Mutations in an antibody Fv directed at a halobacterial IS5 transposase

The target was an IS5 family transposase from Halobacteria, possibly a single domain of it: MASLRRLAWMCRNLAKQHVDDPDVPAAPDGADGYAQWTQIALILFRVELEKSLRETEDYLNEMPGVLAVFDLDEAPHYSSFCRWENEYRMRELRRLLRA

The starting binder was an antibody Fv: VH: QVQLVQSGAEVKKPGASVKVSCKASGYNFLYRHIHWVRQAPGQGLEYMGWIRLKNGATNYAQKFQGRVTMTRDTSISTVYMEVRRLRSDDTAVYYCATLNTKGDVWGQGTLVTVSS VL: DIVMTQSPSSLSASVGDRVTITCRASQNDYYAVHWYQHEPGKAPKLLIYAADKLAGGVTSRFSGSGSGTDFTLTISTLQPEDFATYYCLQLDETLLTFGGGTKVDIK

The site comprised the target's N-terminal segment, from M1 to W9, and a stretch of helix and loop from about N61 to E74. The light chain covered the N-terminal segment and the region around target G65, while the heavy chain met target N61, E62 and P64 and the acidic loop residues D73 and E74. Residues are numbered sequentially along each chain, not by an antibody scheme. All structures and binding effects described here were predicted by computation, and none was measured in a laboratory.

The first candidate carried heavy-chain R52N + light-chain E93S. The arginine had rested against target N61, and the glutamate had contacted target M1, L4, M63 and V66 while its backbone hydrogen-bonded to that of G65. Relative to the starting design, the predicted effect was strongly negative. No reliable pose emerged, so the damage could not be traced to either mutation.

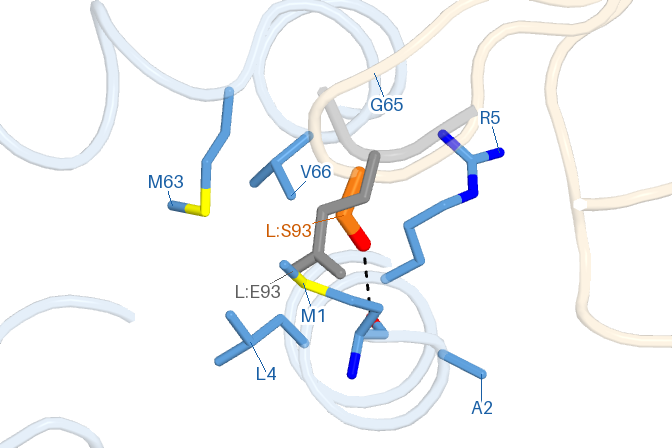
Light-chain E93S, with the old side chain in gray, the new one in orange, and target residues including M1, L4, M63 and G65 in blue. Only one of the repeated predictions is pictured each time, with dashes for its possible hydrogen bonds; a bond that most other predictions lack is treated as absent in the text.

Heavy-chain R52D + light-chain Y31E put acids in place of the arginine beside target N61 and a tyrosine lying against target R5. This pair had a large negative predicted effect. Although a glutamate might in principle pair with target R5, the model gave no dependable complex in which to check.

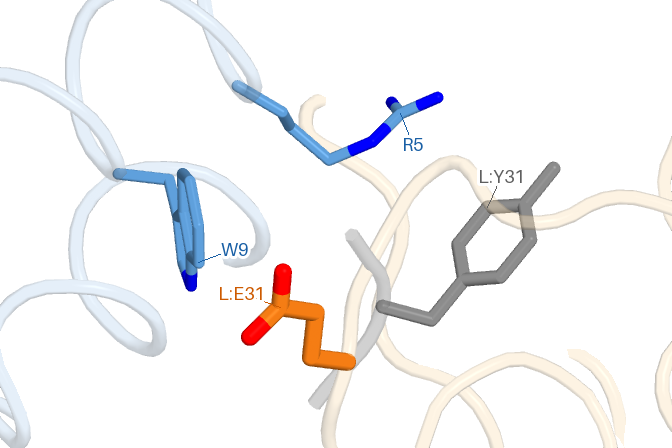
Light-chain Y31E, overlaid on the earlier design's pose, with target R5 and W9.

Heavy-chain L99I + light-chain Y30K altered a leucine that grazed target D73 and a tyrosine packed against target R5, R6 and W9. The predicted effect was strongly negative, and the binder's placement became uncertain. A lysine beside two arginines may have been repelled, though it was not tested alone.

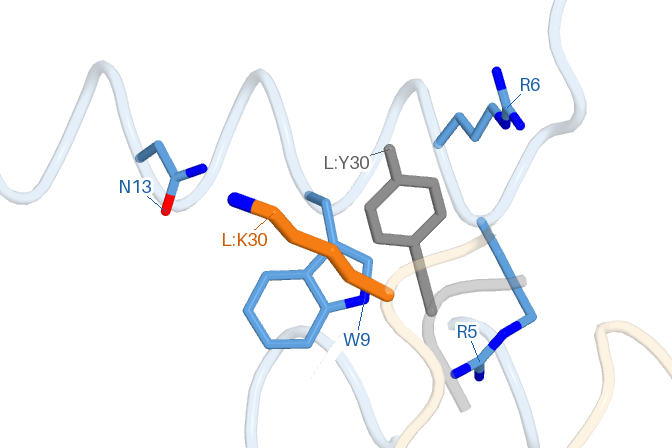
Light-chain Y30K with target R5, R6, W9 and N13.

In heavy-chain T101D + light-chain E93G, the threonine had hydrogen-bonded to target D73, and the glutamate had lain against target M1, L4, M63 and V66. The prediction was negative by a wide margin, with no credible pose. Repulsion between the new aspartate and target D73 was one possible cause, and a loop loosened by glycine was another.

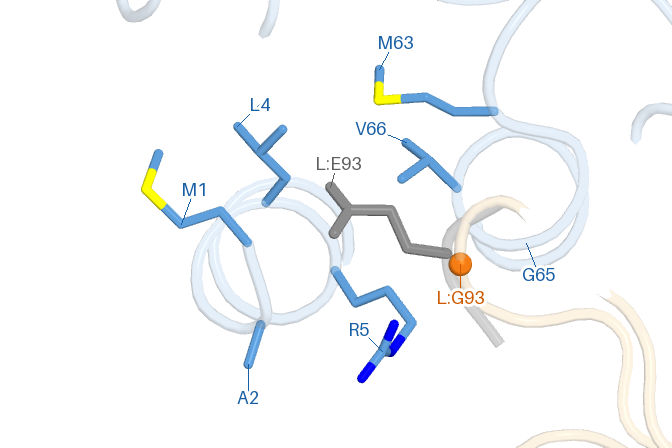
Light-chain E93G, overlaid on the earlier design's pose, with target M1, L4, M63 and V66.

Heavy-chain R52S + light-chain D92S replaced the arginine on target N61 and an aspartate that formed a salt bridge with target R5 and a backbone hydrogen bond with G65. A strongly negative predicted effect followed. Serine cannot preserve a salt bridge, but the complex was too uncertain to confirm that explanation.

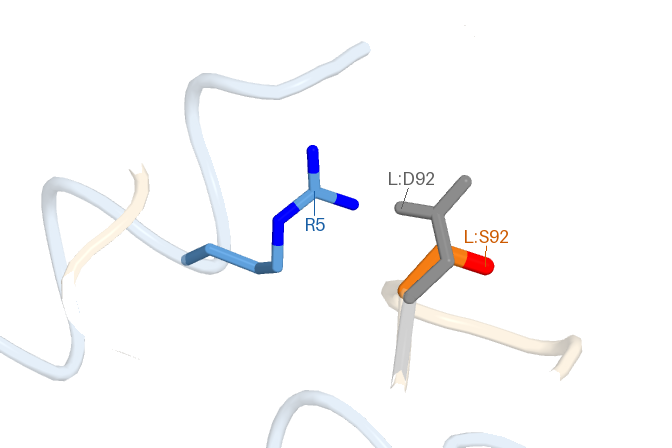
Light-chain D92S beside target R5.

The next candidate, heavy-chain R52T + T101K, changed the residues that had contacted target N61 and hydrogen-bonded to target D73, respectively. Its predicted effect was sharply negative, and it could not be placed reliably, despite offering a positive charge to the acidic loop. Every replacement of heavy-chain R52 had fared badly, which suggested a role for the arginine, although each came with a second mutation.

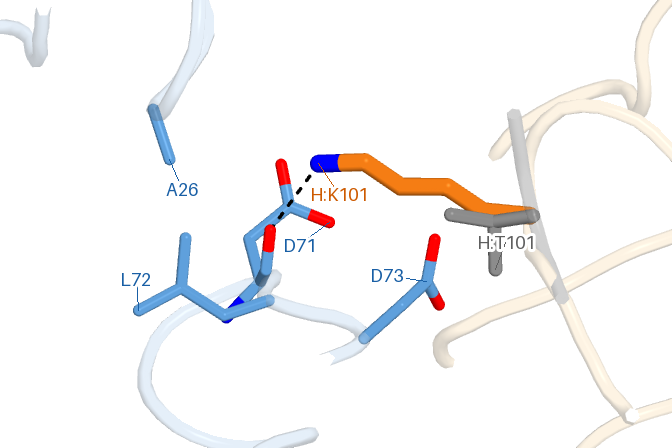
Heavy-chain T101K with target A26, D71, L72 and D73.

Heavy-chain L99I + light-chain Y31L exchanged the leucine at the edge of target D73 and the tyrosine on target R5. Here the predicted effect was negative. The isoleucine made no steady contact, and the new leucine only brushed target R5. Light-chain E93 gained a hydrogen bond to the target L4 backbone, but heavy-chain R32 lost its salt bridge with target E74, and light-chain packing on target A2 and A68 disappeared. These losses probably outweighed the gain.

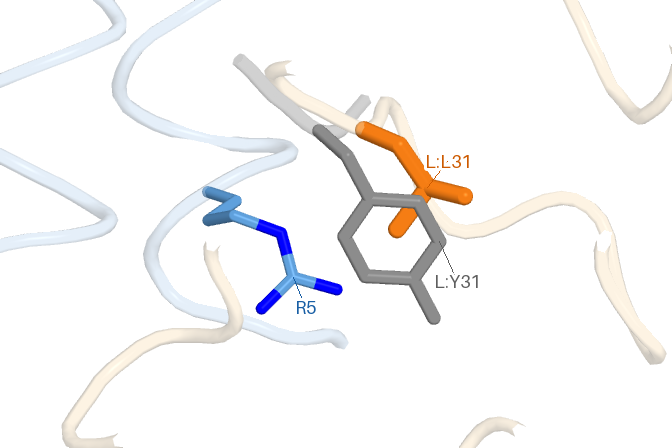
Light-chain Y31L beside target R5.

Heavy-chain H33G + light-chain T94D removed a histidine hydrogen-bonded to the backbone of target N61 and a threonine resting on target M63. The effect was predicted to be strongly negative. With no trustworthy pose, the reasons remained conjecture: glycine could not supply the histidine's contacts, and aspartate would be poorly matched to a nonpolar methionine.

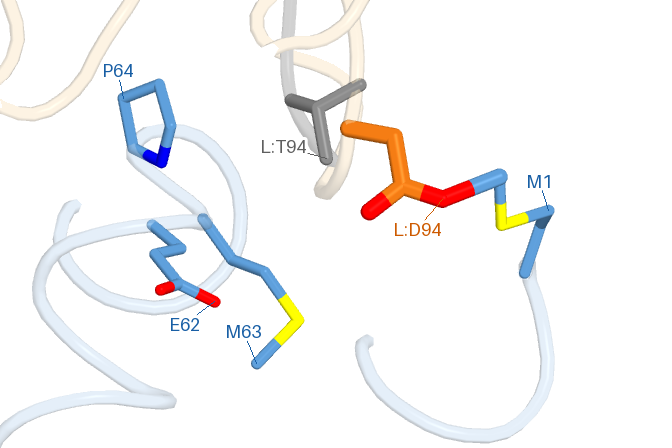
Light-chain T94D with target M1, E62, M63 and P64.

Light-chain E93A + L96F shortened the glutamate lying against target M1, L4, M63 and V66 and enlarged a leucine that scarcely reached target P64. The predicted effect was positive, and this candidate replaced the starting design as the running best. The alanine kept the backbone hydrogen bond to target G65, and the phenylalanine packed against P64.

The pose also shifted. Heavy-chain Y31, H33 and T101 gained packing on target E74, P64 and A68, respectively, while heavy-chain T101 lost its packing on target D73 and light-chain contacts with target A2 and A68 were lost. An aromatic ring suits a proline, and removing a charge from nonpolar surroundings may also have helped, but the contributions could not be separated.

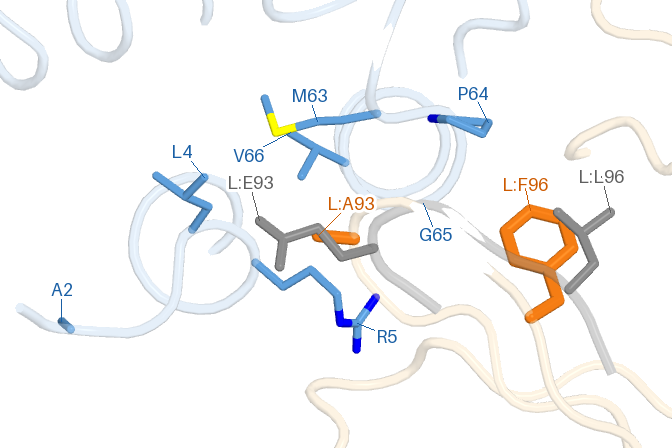
Light-chain E93A + L96F with target L4, M63, P64, G65 and V66.

On that background, heavy-chain N100Q + light-chain Y30D changed an asparagine against target D73 and the tyrosine now lying on target R6 and W9. The pair was negative in its predicted effect. The glutamine still packed on target D73, whereas the aspartate made only glancing contact with R5. Loss of aromatic packing was the likelier cause, and a complementary charge apparently did not make up for it.

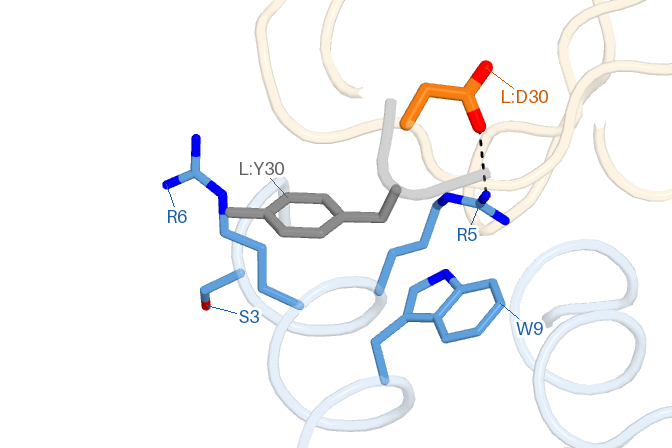
Light-chain Y30D with target S3, R5, R6 and W9.

Light-chain Y31Q + T94F replaced a tyrosine that now leaned on target W9 and the threonine on target M63. With a positive predicted effect, this candidate became the running best. The phenylalanine reached target L4 and Y59 as well as M63. The glutamine only skimmed target R5, against which light-chain Y30 packed once more. Fuller coverage of the hydrophobic patch was a plausible explanation, although neither mutation was tested separately.

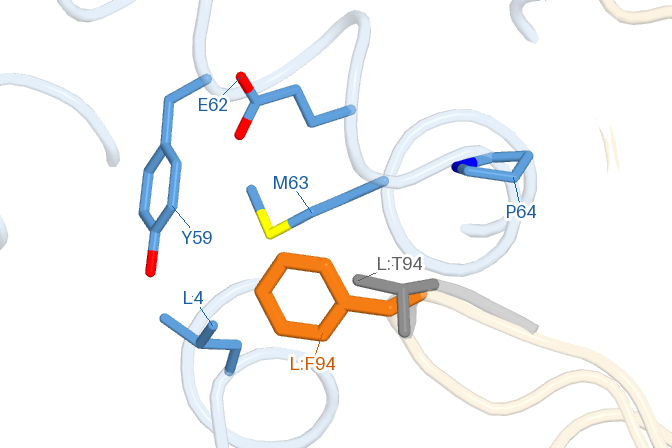
Light-chain T94F with target L4, Y59, E62, M63 and P64.

Heavy-chain H33G + light-chain A93S altered the histidine contacting target N61 and P64 and the alanine bonded through its backbone to target G65. The predicted effect was large and negative. Serine preserved that bond, but glycine made no lasting contact. Heavy-chain H35 also lost its contact with target P64, and light-chain F94 with target L4. Both candidates containing heavy-chain H33G had done very poorly, pointing to the missing histidine.

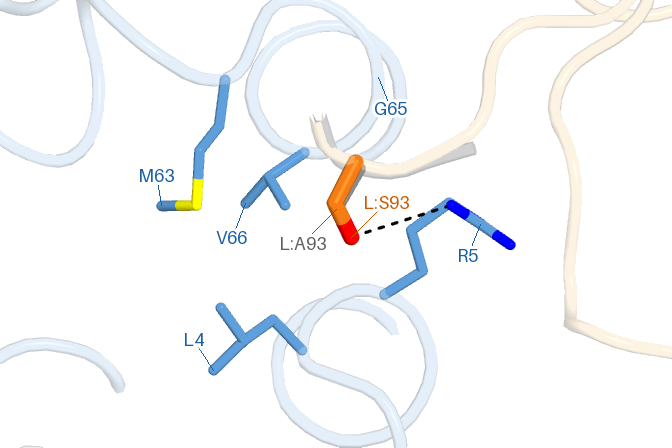
Light-chain A93S with target L4, R5, M63, G65 and V66.

Heavy-chain Y31S + light-chain D92G trimmed a tyrosine packed on target E74 and an aspartate that by then was only marginally in touch with target R5 and G65. The prediction showed a positive effect, and both mutations were carried into the running best. The serine kept the packing on target E74 and added a hydrogen bond, while the glycine's contacts stayed marginal. A short hydroxyl side chain may have suited the carboxylate, though a contribution from glycine's flexibility could not be excluded.

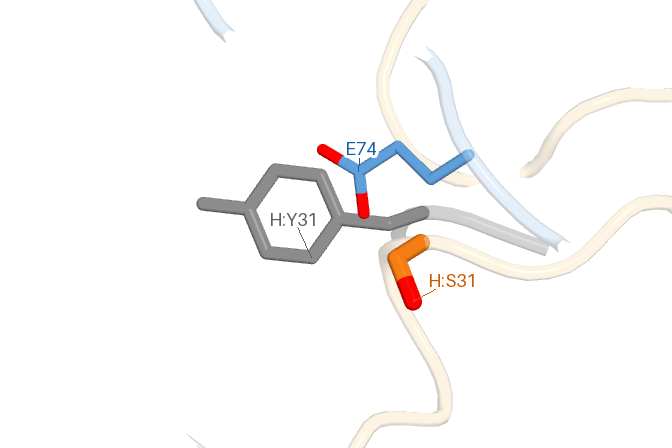
Heavy-chain Y31S beside target E74.

Heavy-chain H33M + light-chain D29F substituted the histidine on target N61 and P64 and an aspartate at the fringe of target S3 and R5. Its predicted effect was negative. Methionine retained the packing on target P64 but lost the hydrogen bond to N61, and phenylalanine lay against R5. New hydrogen bonds linked heavy-chain R52 to target N61 and light-chain N28 to target R5. These apparently did not offset the losses, which included the bond from light-chain Y30 to target R5 and heavy-chain packing on target D71 and E74.

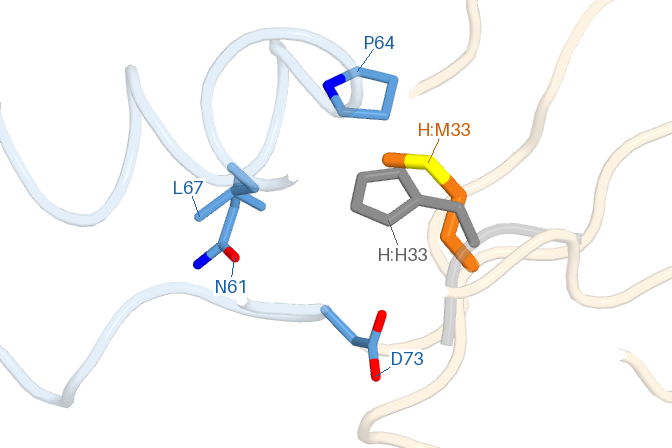
Heavy-chain H33M with target N61, P64, L67 and D73.

Heavy-chain Y27F + light-chain D29T changed a tyrosine with no consistent target contact and the same peripheral aspartate near target S3 and R5. The predicted effect was strongly negative, and the model found no convincing placement. The earlier contacts did not explain this result.

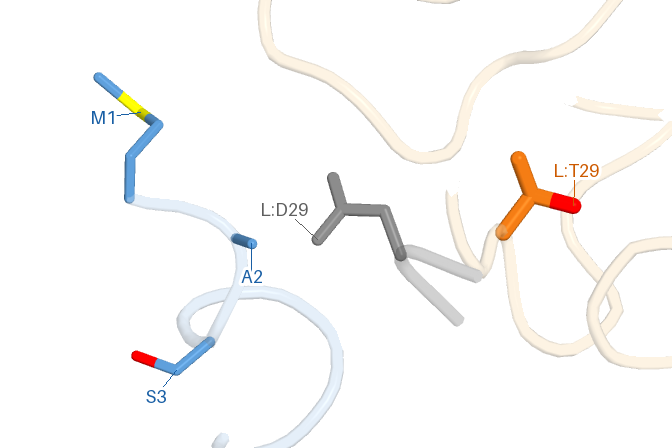
Light-chain D29T, overlaid on the earlier design's pose, with target M1, A2 and S3.

Heavy-chain R32A + light-chain A32N involved residues in faint contact with target D73 and R5, respectively. The predicted effect was roughly neutral, and the running best was retained. The alanine had no steady contact, but the asparagine packed on target R5 and hydrogen-bonded to W9 and the G65 backbone. Other light-chain gains included a salt bridge from D29 to target R5. However, heavy-chain T101 lost its hydrogen bonds to target D73, and light-chain Y30 its bond to target R5, so gains and losses seemed to cancel.

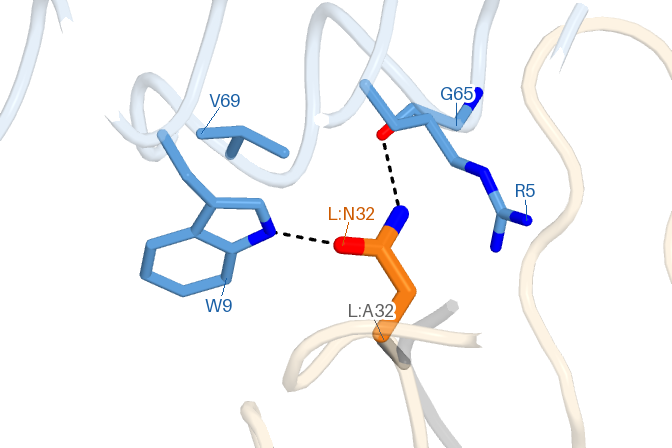
Light-chain A32N with target R5, W9, G65 and V69.

Heavy-chain H35W + light-chain F94Q replaced a histidine against target P64 and the phenylalanine covering target M1, L4, Y59 and M63. A strongly negative effect was predicted. The tryptophan made no stable contact. The glutamine kept target M1 and M63 and hydrogen-bonded to the E62 backbone, but no longer packed on L4 or Y59. Reduced hydrophobic packing, a poor fit for the bulky tryptophan, or both could have been responsible.

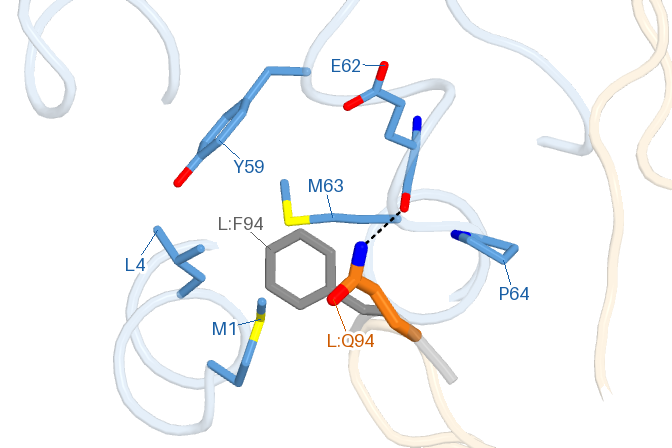
Light-chain F94Q with target M1, L4, Y59, E62 and M63.

The best design overall combined heavy-chain Y31S with light-chain Y31Q + D92G + E93A + T94F + L96F, and its predicted effect relative to the start was strongly positive. Its sequence was: VH: QVQLVQSGAEVKKPGASVKVSCKASGYNFLSRHIHWVRQAPGQGLEYMGWIRLKNGATNYAQKFQGRVTMTRDTSISTVYMEVRRLRSDDTAVYYCATLNTKGDVWGQGTLVTVSS VL: DIVMTQSPSSLSASVGDRVTITCRASQNDYQAVHWYQHEPGKAPKLLIYAADKLAGGVTSRFSGSGSGTDFTLTISTLQPEDFATYYCLQLGAFLFTFGGGTKVDIK

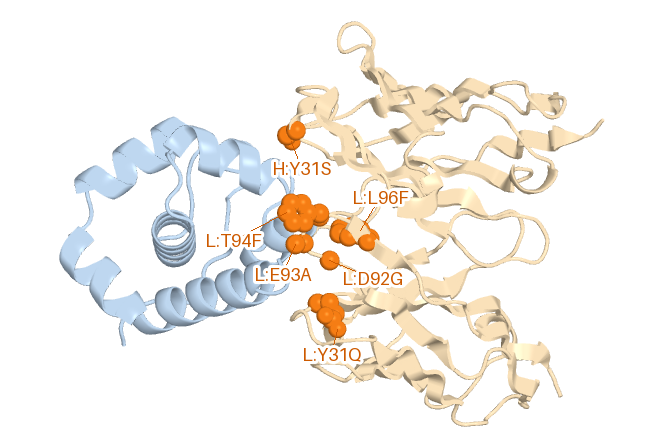
The whole final complex, with the target in pale blue, the binder in pale orange and the side chains that differ from the start as orange spheres.

In the light chain, the predictions favored aromatic side chains: F94 over target M1, L4, Y59 and M63, F96 against target P64, and Y30 along target R5, R6 and W9. A small alanine at light-chain position 93 sufficed for the backbone hydrogen bond to target G65. In the heavy chain, they favored small, neutral polar residues facing the acidic loop, with S31 bonded to target E74, T101 bonded to target D73 and N100 packed beside it. Heavy-chain H33, H35, W50 and R52 surrounded target N61, E62 and P64, with heavy-chain H33 supplying both a ring for packing and a hydrogen bond.

The predictions disfavored candidates that placed a charge at light-chain position 30 or heavy-chain position 101, put aspartate or glutamine at light-chain position 94, or replaced heavy-chain H33, H35 or R52. Additional polar contacts brought no predicted benefit when established ones were lost. Because mutations were always tested in pairs, these preferences remained inferences, but together they favored aromatic cover of the target's nonpolar surface and uncharged hydrogen bonding to its acidic loop.